The starting design is a 124-residue nanobody with no reliably predicted position on its target, a YARHG domain-containing protein from Butyrivibrio. All structures and outcomes described here come from computation rather than measurement.

Target sequence: MTEADLMWLSAQELTYARNEIYARHGFIFKSDELNEYFGSKSWYYPNPEFDGTLYGIEKSNALFIKDYQEKYNLQYKPN

Starting nanobody: QVQLQESGGGLVQPGGSLRLSCAASGRTDSDYPMGWFRQAPGKGREFVASIGASEGLTDYTDSVKGRFTISRDNAKNTMYLQMNNLKPEDTATYYCARKGPFDLSPRREALAHWGQGTQVTVSS

Predicted starting complex, target first:
Amino acid sequence: MTEADLMWLSAQELTYARNEIYARHGFIFKSDELNEYFGSKSWYYPNPEFDGTLYGIEKSNALFIKDYQEKYNLQYKPN
Amino acid sequence: QVQLQESGGGLVQPGGSLRLSCAASGRTDSDYPMGWFRQAPGKGREFVASIGASEGLTDYTDSVKGRFTISRDNAKNTMYLQMNNLKPEDTATYYCARKGPFDLSPRREALAHWGQGTQVTVSS
Repeated sequence: MTEADLMWLSAQELTYARNEIYARHGFIFKSDELNEYFGSKSWYYPNPEFDGTLYGIEKSNALFIKDYQEKYNLQYKPN
Repeated sequence: QVQLQESGGGLVQPGGSLRLSCAASGRTDSDYPMGWFRQAPGKGREFVASIGASEGLTDYTDSVKGRFTISRDNAKNTMYLQMNNLKPEDTATYYCARKGPFDLSPRREALAHWGQGTQVTVSS
């Protein structure tokens, strides 16, 4: 993953892209906005046993997006 | 739906300058990244410049660095491309582009909104 991959995303879209990594493991969000968005996806299956810990490339990609957002002041807080 | 319209193209001598404009209409989210692409006859469409959601987040293809400057005026919902020291190889149809809302694809080739293009011809 490179900065060129993220350049075309808004702050909101970056937050959604980062949280999709968690959603694909069934992460259960506290945010109503994220629950509405990911809860509508046919691939989303809530998993209360998933504690949010990522490994390998998924961890690296989530941190890369987070670091990119901090570097360019692109934070977005979902409701 | 966002609609994009380019203007400012024309015929110019080598070494000359042009400023392209891309006016956005419809739903206008001032923080959405935008960019310029160009296509010469017989060639594929190539990236020229982009401007991101964050202040000063710009990128340029190597052949235009130092000669082209991308900017935007969010009050007018307009993106600009200042093209200086133009060369014959800059001759192309220039397109502006933008991703649609909630398209999480990281690739610039997945751009959903394109203008119709403006012709730039650099010739003696």

Numbering is sequential along each chain, not by an antibody scheme, and every mutation is in the binder. The starting design is the first running best.

## Variant 1

Asp59Tyr in CDR2 accompanies Asp103Val and Pro106His in CDR3, all at positions without assignable contacts. Together they make predicted binding weaker. The pose remains uncertain and offers no explanation.

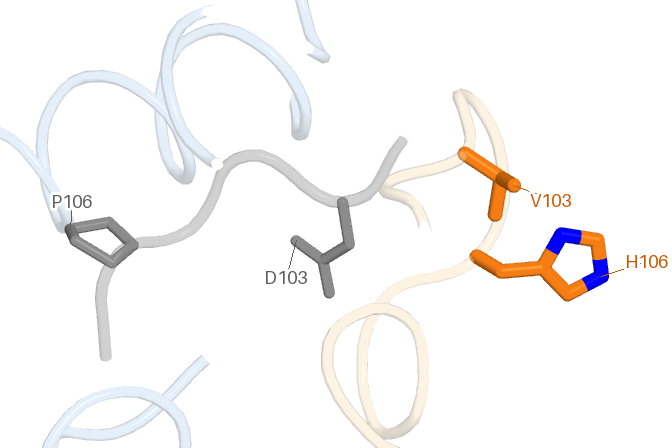
Pro106His and Asp103Val, with the old binder overlaid on the new pose, old side chains gray, new ones orange and no target residue (otherwise blue) near enough to draw. Only one of the repeated predictions is pictured each time, with dashes for its possible hydrogen bonds; the text follows the consensus of the predictions, so the two can differ.

## Variant 2

Pro106Asp puts a carboxylate in the still unplaced CDR3. Against the target, this variant is predicted to perform worse than the running best. No dependable contacts emerge to show why.

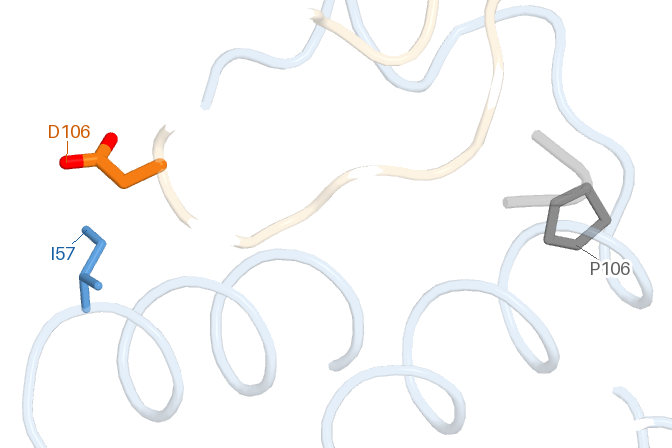
Pro106Asp and target Ile57, with the old binder overlaid on the new pose.

## Variant 3

Asp103Leu makes an acidic CDR3 position, whose partners are unknown, hydrophobic. Under this mutation, computed affinity moves downward. The pose again stays unresolved.

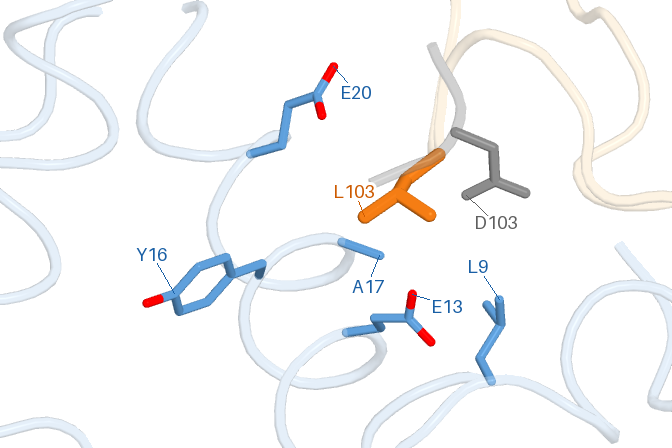
Asp103Leu near target Glu13, Tyr16 and Ala17, with the old binder overlaid on the new pose.

## Variant 4

Tyr32Gln replaces a CDR1 aromatic ring, also without known partners, with a flexible amide. The mutation makes predicted binding stronger and is carried forward. A defined pose appears, with Gln32 grazing target Ser10 and Glu13. The slimmer side chain may fit this polar patch more easily.

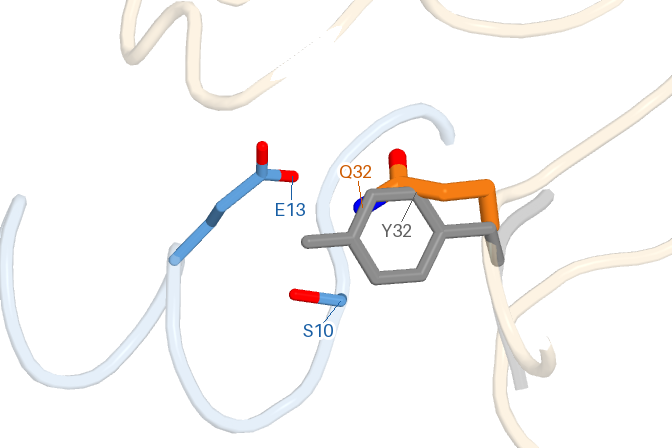
Tyr32Gln beside target Ser10 and Glu13.

## Variant 5

Phe102Leu, Pro106Leu and Arg107Gly alter CDR3. Phe102 lies against target Gln12, Glu13, Tyr16 and Tyr37, and Pro106 against target Asp5, while Arg107 has no lasting partner. The variant is predicted to perform far better than the running best, and all three mutations are kept.

Leu102 retains packing against target Gln12 and Tyr16 and a backbone hydrogen bond to Glu13. Leu106 still meets target Asp5, with which Gly107 forms a hydrogen bond between backbones. Elsewhere, binder Pro33 and Leu104 gain packing, although binder Lys99 loses its salt bridge to target Glu13. A more pliable loop may settle closer, but no single mutation can be credited.

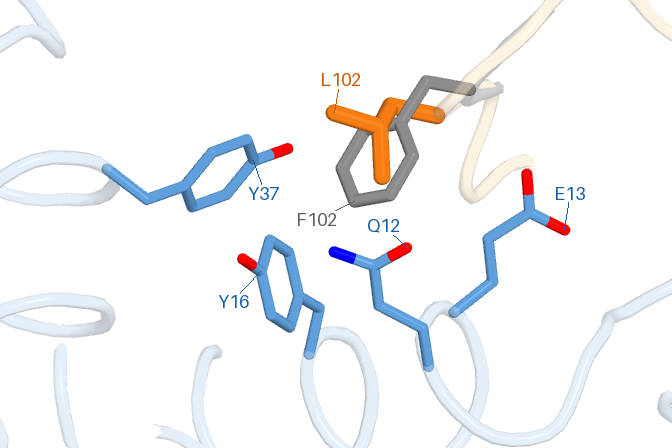
Phe102Leu among target Gln12, Glu13, Tyr16 and Tyr37.

## Variant 6

Gly35His adds a side chain where CDR1 only brushes target Trp8. Modelled affinity moves upward, and the mutation is retained. His35 packs against the tryptophan, while binder Phe37, Ser50 and Lys99 cease to. Lys99 instead hydrogen-bonds to its backbone, and binder Asp31 reaches target Ser10. The imidazole probably fills space that glycine leaves beside the indole.

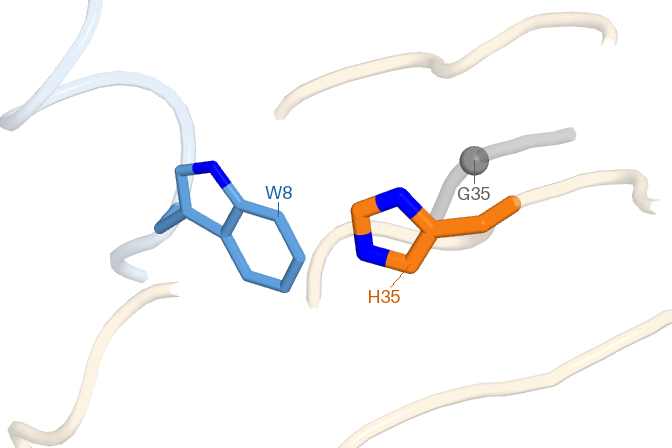
Gly35His beside target Trp8.

## Variant 7

Gly107Leu enlarges a CDR3 residue that now only skims target Trp8. It makes predicted binding much weaker. Leu107 scarcely reaches target Asp5, and the interface shifts: binder Pro33 and Ser50 meet target Met7, while binder Asp31 leaves target Ser10 and Ala11. The loop may need glycine's small size or backbone freedom.

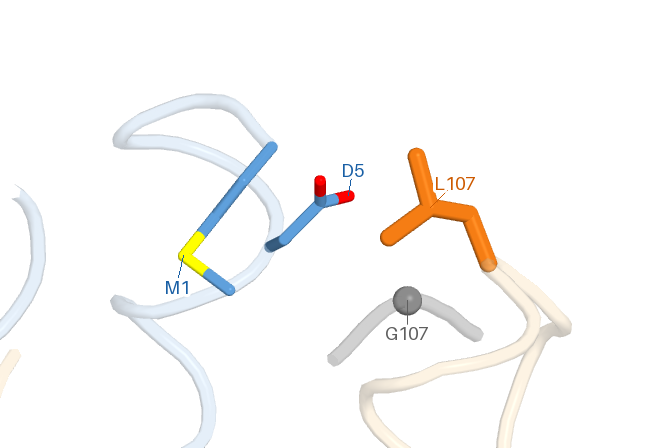
Gly107Leu near target Met1 and Asp5, with the old binder overlaid on the new pose.

## Variant 8

Asp103Asn neutralizes a CDR3 residue whose backbone hydrogen-bonds to target Glu13. In the predictions, the variant performs on par with the running best, which keeps Asp103. The bond persists, presumably because it does not depend on side-chain charge.

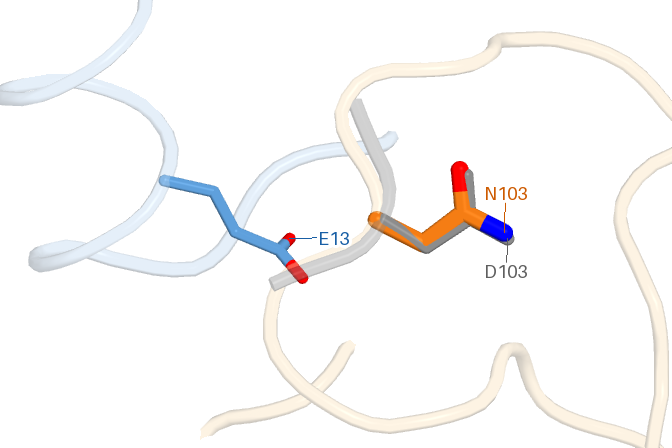
Asp103Asn beside target Glu13.

## Variant 9

Leu106Met changes a CDR3 side chain resting on target Asp5, Trp8 and Leu9. Computed affinity moves upward, and methionine is carried forward. It keeps the same partners, while binder Lys99 regains packing on target Trp8 and binder Leu104 leaves target Ala17. An unbranched chain may follow this surface more closely.

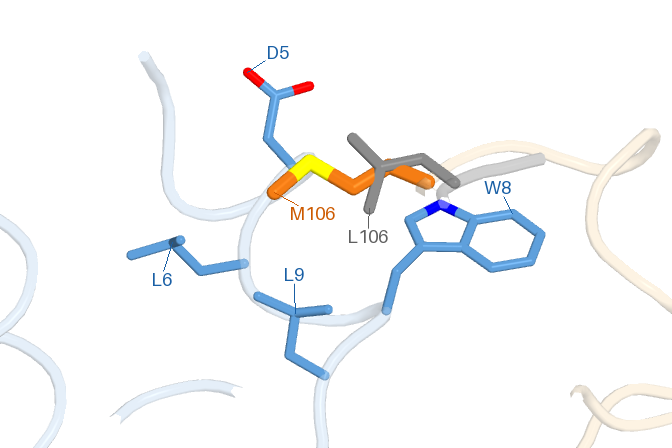
Leu106Met among target Asp5, Leu6, Trp8 and Leu9.

## Variant 10

Asp31Asn alters a CDR1 residue that packs against target Ser10 and hydrogen-bonds to the backbone of Ala11. The mutation makes predicted binding weaker. Asn31 loses that bond and only brushes the serine. A carboxylate is probably the better acceptor for the backbone NH, even though the two side chains have nearly the same shape.

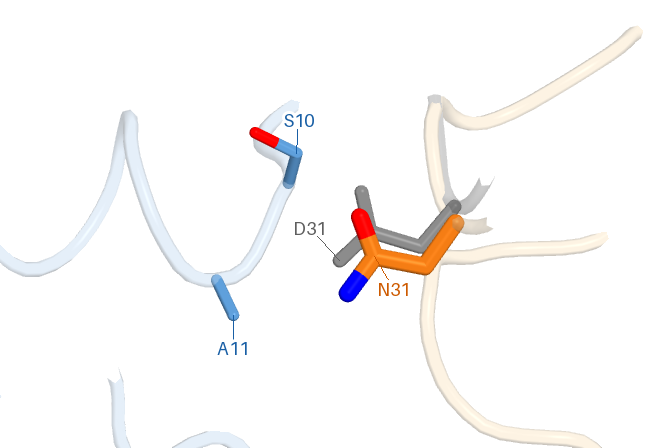
Asp31Asn beside target Ser10 and Ala11.

## Variant 11

Ala53Leu and Thr58Phe in CDR2 accompany Leu102His in CDR3. Ala53 contacts target Ser10 and Leu74, Thr58 grazes target Met7, and Leu102 engages target Gln12, Glu13 and Tyr16. The variant is expected to perform far worse than the running best.

Leu53 keeps only the serine, Phe58 remains peripheral, and His102 merely skims the glutamate. Binder Asp31 also loses its hold. Crowding at position 53 or polarity at 102 could be responsible, but their effects cannot be separated.

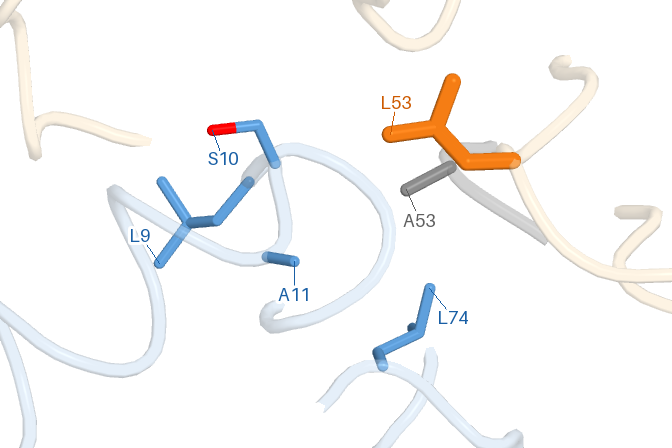
Ala53Leu among target Leu9, Ser10, Ala11 and Leu74.

## Variant 12

Lys99Trp replaces the CDR3 lysine that packs against target Trp8, hydrogen-bonds to its backbone and again forms a salt bridge with target Glu13. Predicted affinity moves sharply downward. No reliable pose remains, plausibly because a bulky, neutral indole cannot reproduce the amine's polar interactions.

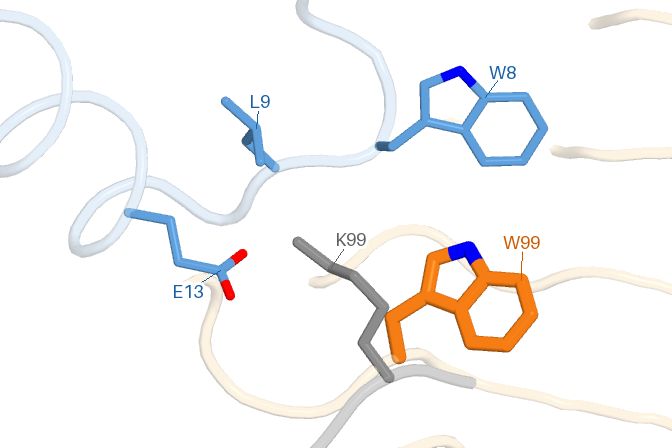
Lys99Trp near target Trp8, Leu9 and Glu13.

## Variant 13

His35Ser in CDR1 joins Leu104Arg and Gly107Ala in CDR3. His35 rests on target Trp8, which Gly107 grazes, and Leu104 lies against target Glu13 and Tyr16. The combination makes modelled binding much weaker. The binder can no longer be placed with confidence. Lost packing or a stiffer loop may contribute, though neither is tested alone here.

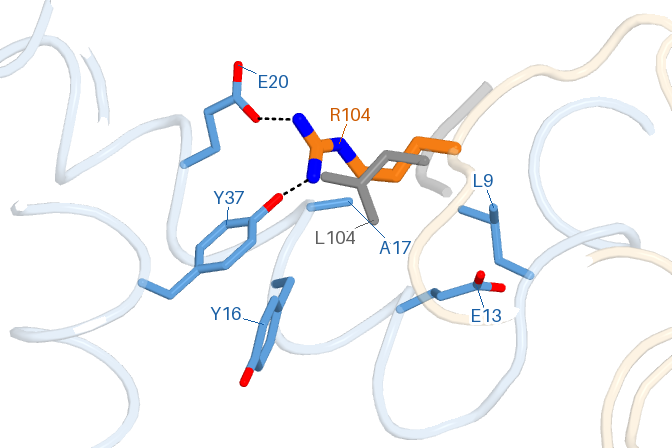
Leu104Arg near target Glu13, Tyr16, Glu20 and Tyr37.

## Variant 14

Leu111Arg introduces a charge where CDR3 presses against target Trp8. Against the target, this variant is predicted to perform far worse than the running best. The pose becomes uncertain, suggesting that this side of the indole needs a compact, nonpolar neighbour.

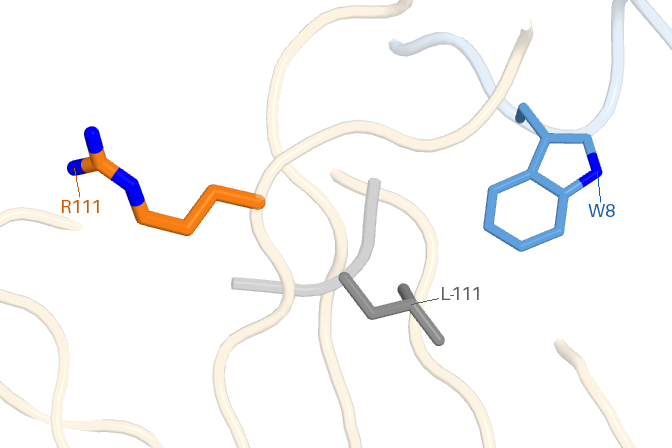
Leu111Arg and target Trp8, with the variant overlaid on the earlier pose.

## Variant 15

Pro101Thr, Leu102Pro and Leu111Tyr all fall in CDR3. Pro101 brushes target Glu13, Leu102 bonds to it while packing against target Gln12 and Tyr16, and Leu111 contacts target Trp8. Under these mutations, computed affinity falls steeply. No trustworthy pose is found. Pro102 lacks the backbone NH needed to bond to the glutamate, which is one possible cause among the three changes.

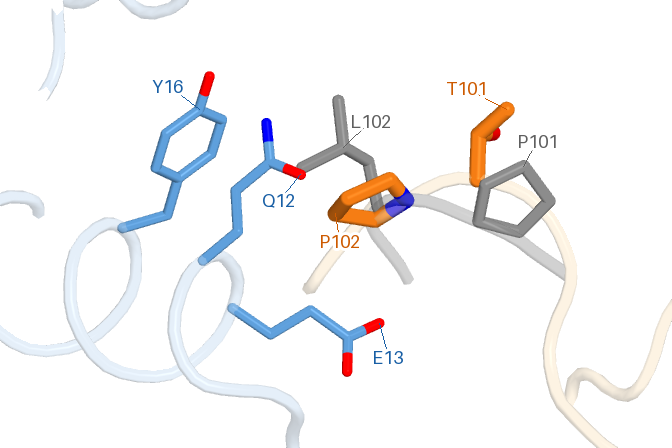
Leu102Pro and Pro101Thr near target Gln12, Glu13 and Tyr16.

## Variant 16

Pro101Leu changes only the CDR3 proline that brushes target Glu13. It makes predicted binding essentially no different and is not adopted. Leu101 touches the glutamate just as lightly, and binder Ser54 gains contact with target Tyr72. The side chain at 101 appears to contribute little.

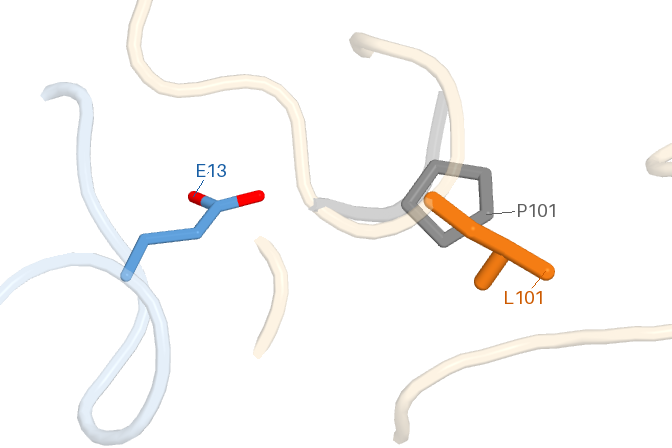
Pro101Leu beside target Glu13.

## Variant 17

Leu102Phe restores the original CDR3 residue where leucine packs against target Gln12 and Tyr16. The variant is predicted to perform worse than the running best. Phe102 keeps those contacts and the backbone bond to target Glu13, and adds target Tyr37, but binder Ala53 loses target Leu74. The larger ring may gain local contact at the expense of fit elsewhere.

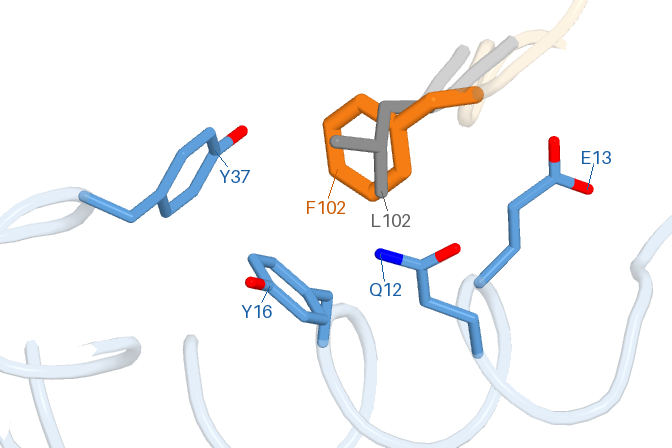
Leu102Phe among target Gln12, Glu13, Tyr16 and Tyr37.

## Variant 18

Leu57Gly removes the CDR2 side chain lying against target Tyr72. Modelled affinity moves far downward. Gly57 only grazes target Met7 and Tyr72, and binder Asp31 parts from target Ser10 and Ala11. Leucine probably braces the binder in an orientation that also serves CDR1.

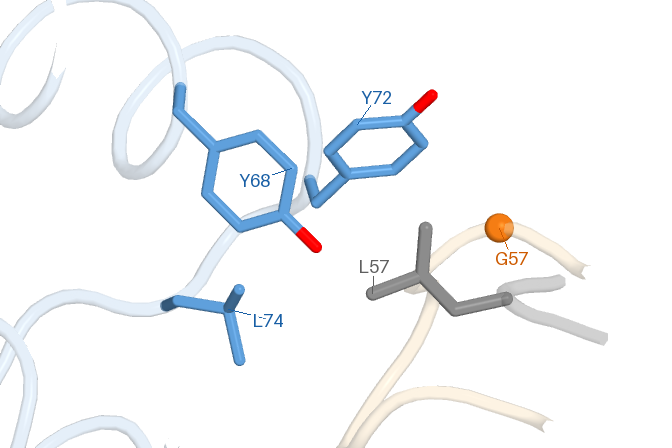
Leu57Gly near target Tyr68, Tyr72 and Leu74.

## Variant 19

Met106Pro returns proline to the CDR3 position covering target Asp5, Trp8 and Leu9. The mutation makes predicted binding much weaker. Pro106 has no persistent partner, and hydrogen bonds vanish from binder Gln32 and Asp103 to target Glu13, and from binder Lys99 to target Trp8. Proline likely both removes packing and reshapes the loop.

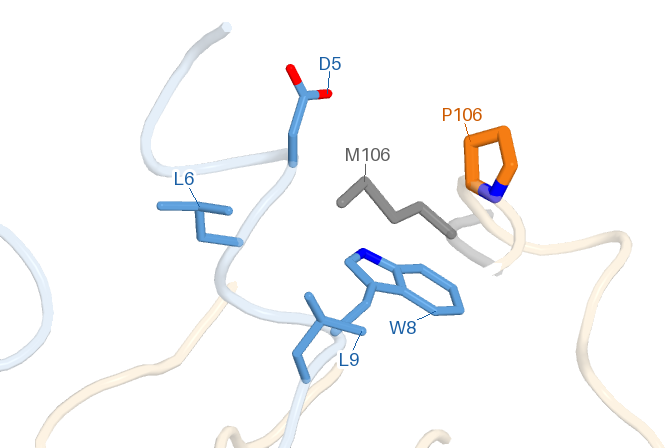
Met106Pro near target Asp5, Leu6, Trp8 and Leu9.

## The best design and the target's preferences

Variant 9 is the best overall, with a confidently modelled interface and far better predicted binding than the start. It carries Tyr32Gln, Gly35His, Phe102Leu, Pro106Met and Arg107Gly.

Final nanobody: QVQLQESGGGLVQPGGSLRLSCAASGRTDSDQPMHWFRQAPGKGREFVASIGASEGLTDYTDSVKGRFTISRDNAKNTMYLQMNNLKPEDTATYYCARKGPLDLSMGREALAHWGQGTQVTVSS

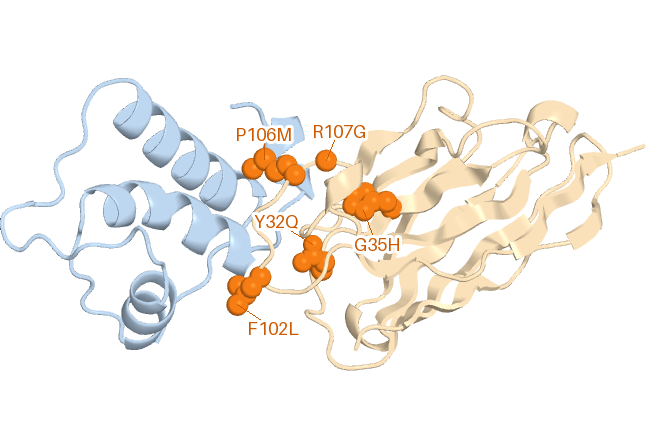
The final complex, with the target pale blue, the binder pale orange and side chains that differ from the start as orange spheres.

The predictions favor a binder organized around target Trp8 and Glu13. The tryptophan is best enclosed by a ring at binder position 35 and by the nonpolar binder residues Pro33, Met106 and Leu111. The glutamate takes polar partners from the binder: the amide of Gln32, the backbone at 102 and 103, and the charge of Lys99, which links both sites. Around them, the predictions favor a carboxylate at binder position 31 for the backbone of target Ala11, leucines at 102 and 104 against target Tyr16, and leucine at 57 against target Tyr72.

Binder positions 101 and 103 tolerate leucine and asparagine, respectively, without predicted gain. The changes to avoid are bulk at 107, proline at 106, an aromatic ring at 99 or 102, a positive charge at 111, neutralizing Asp31 and stripping the side chain from position 57.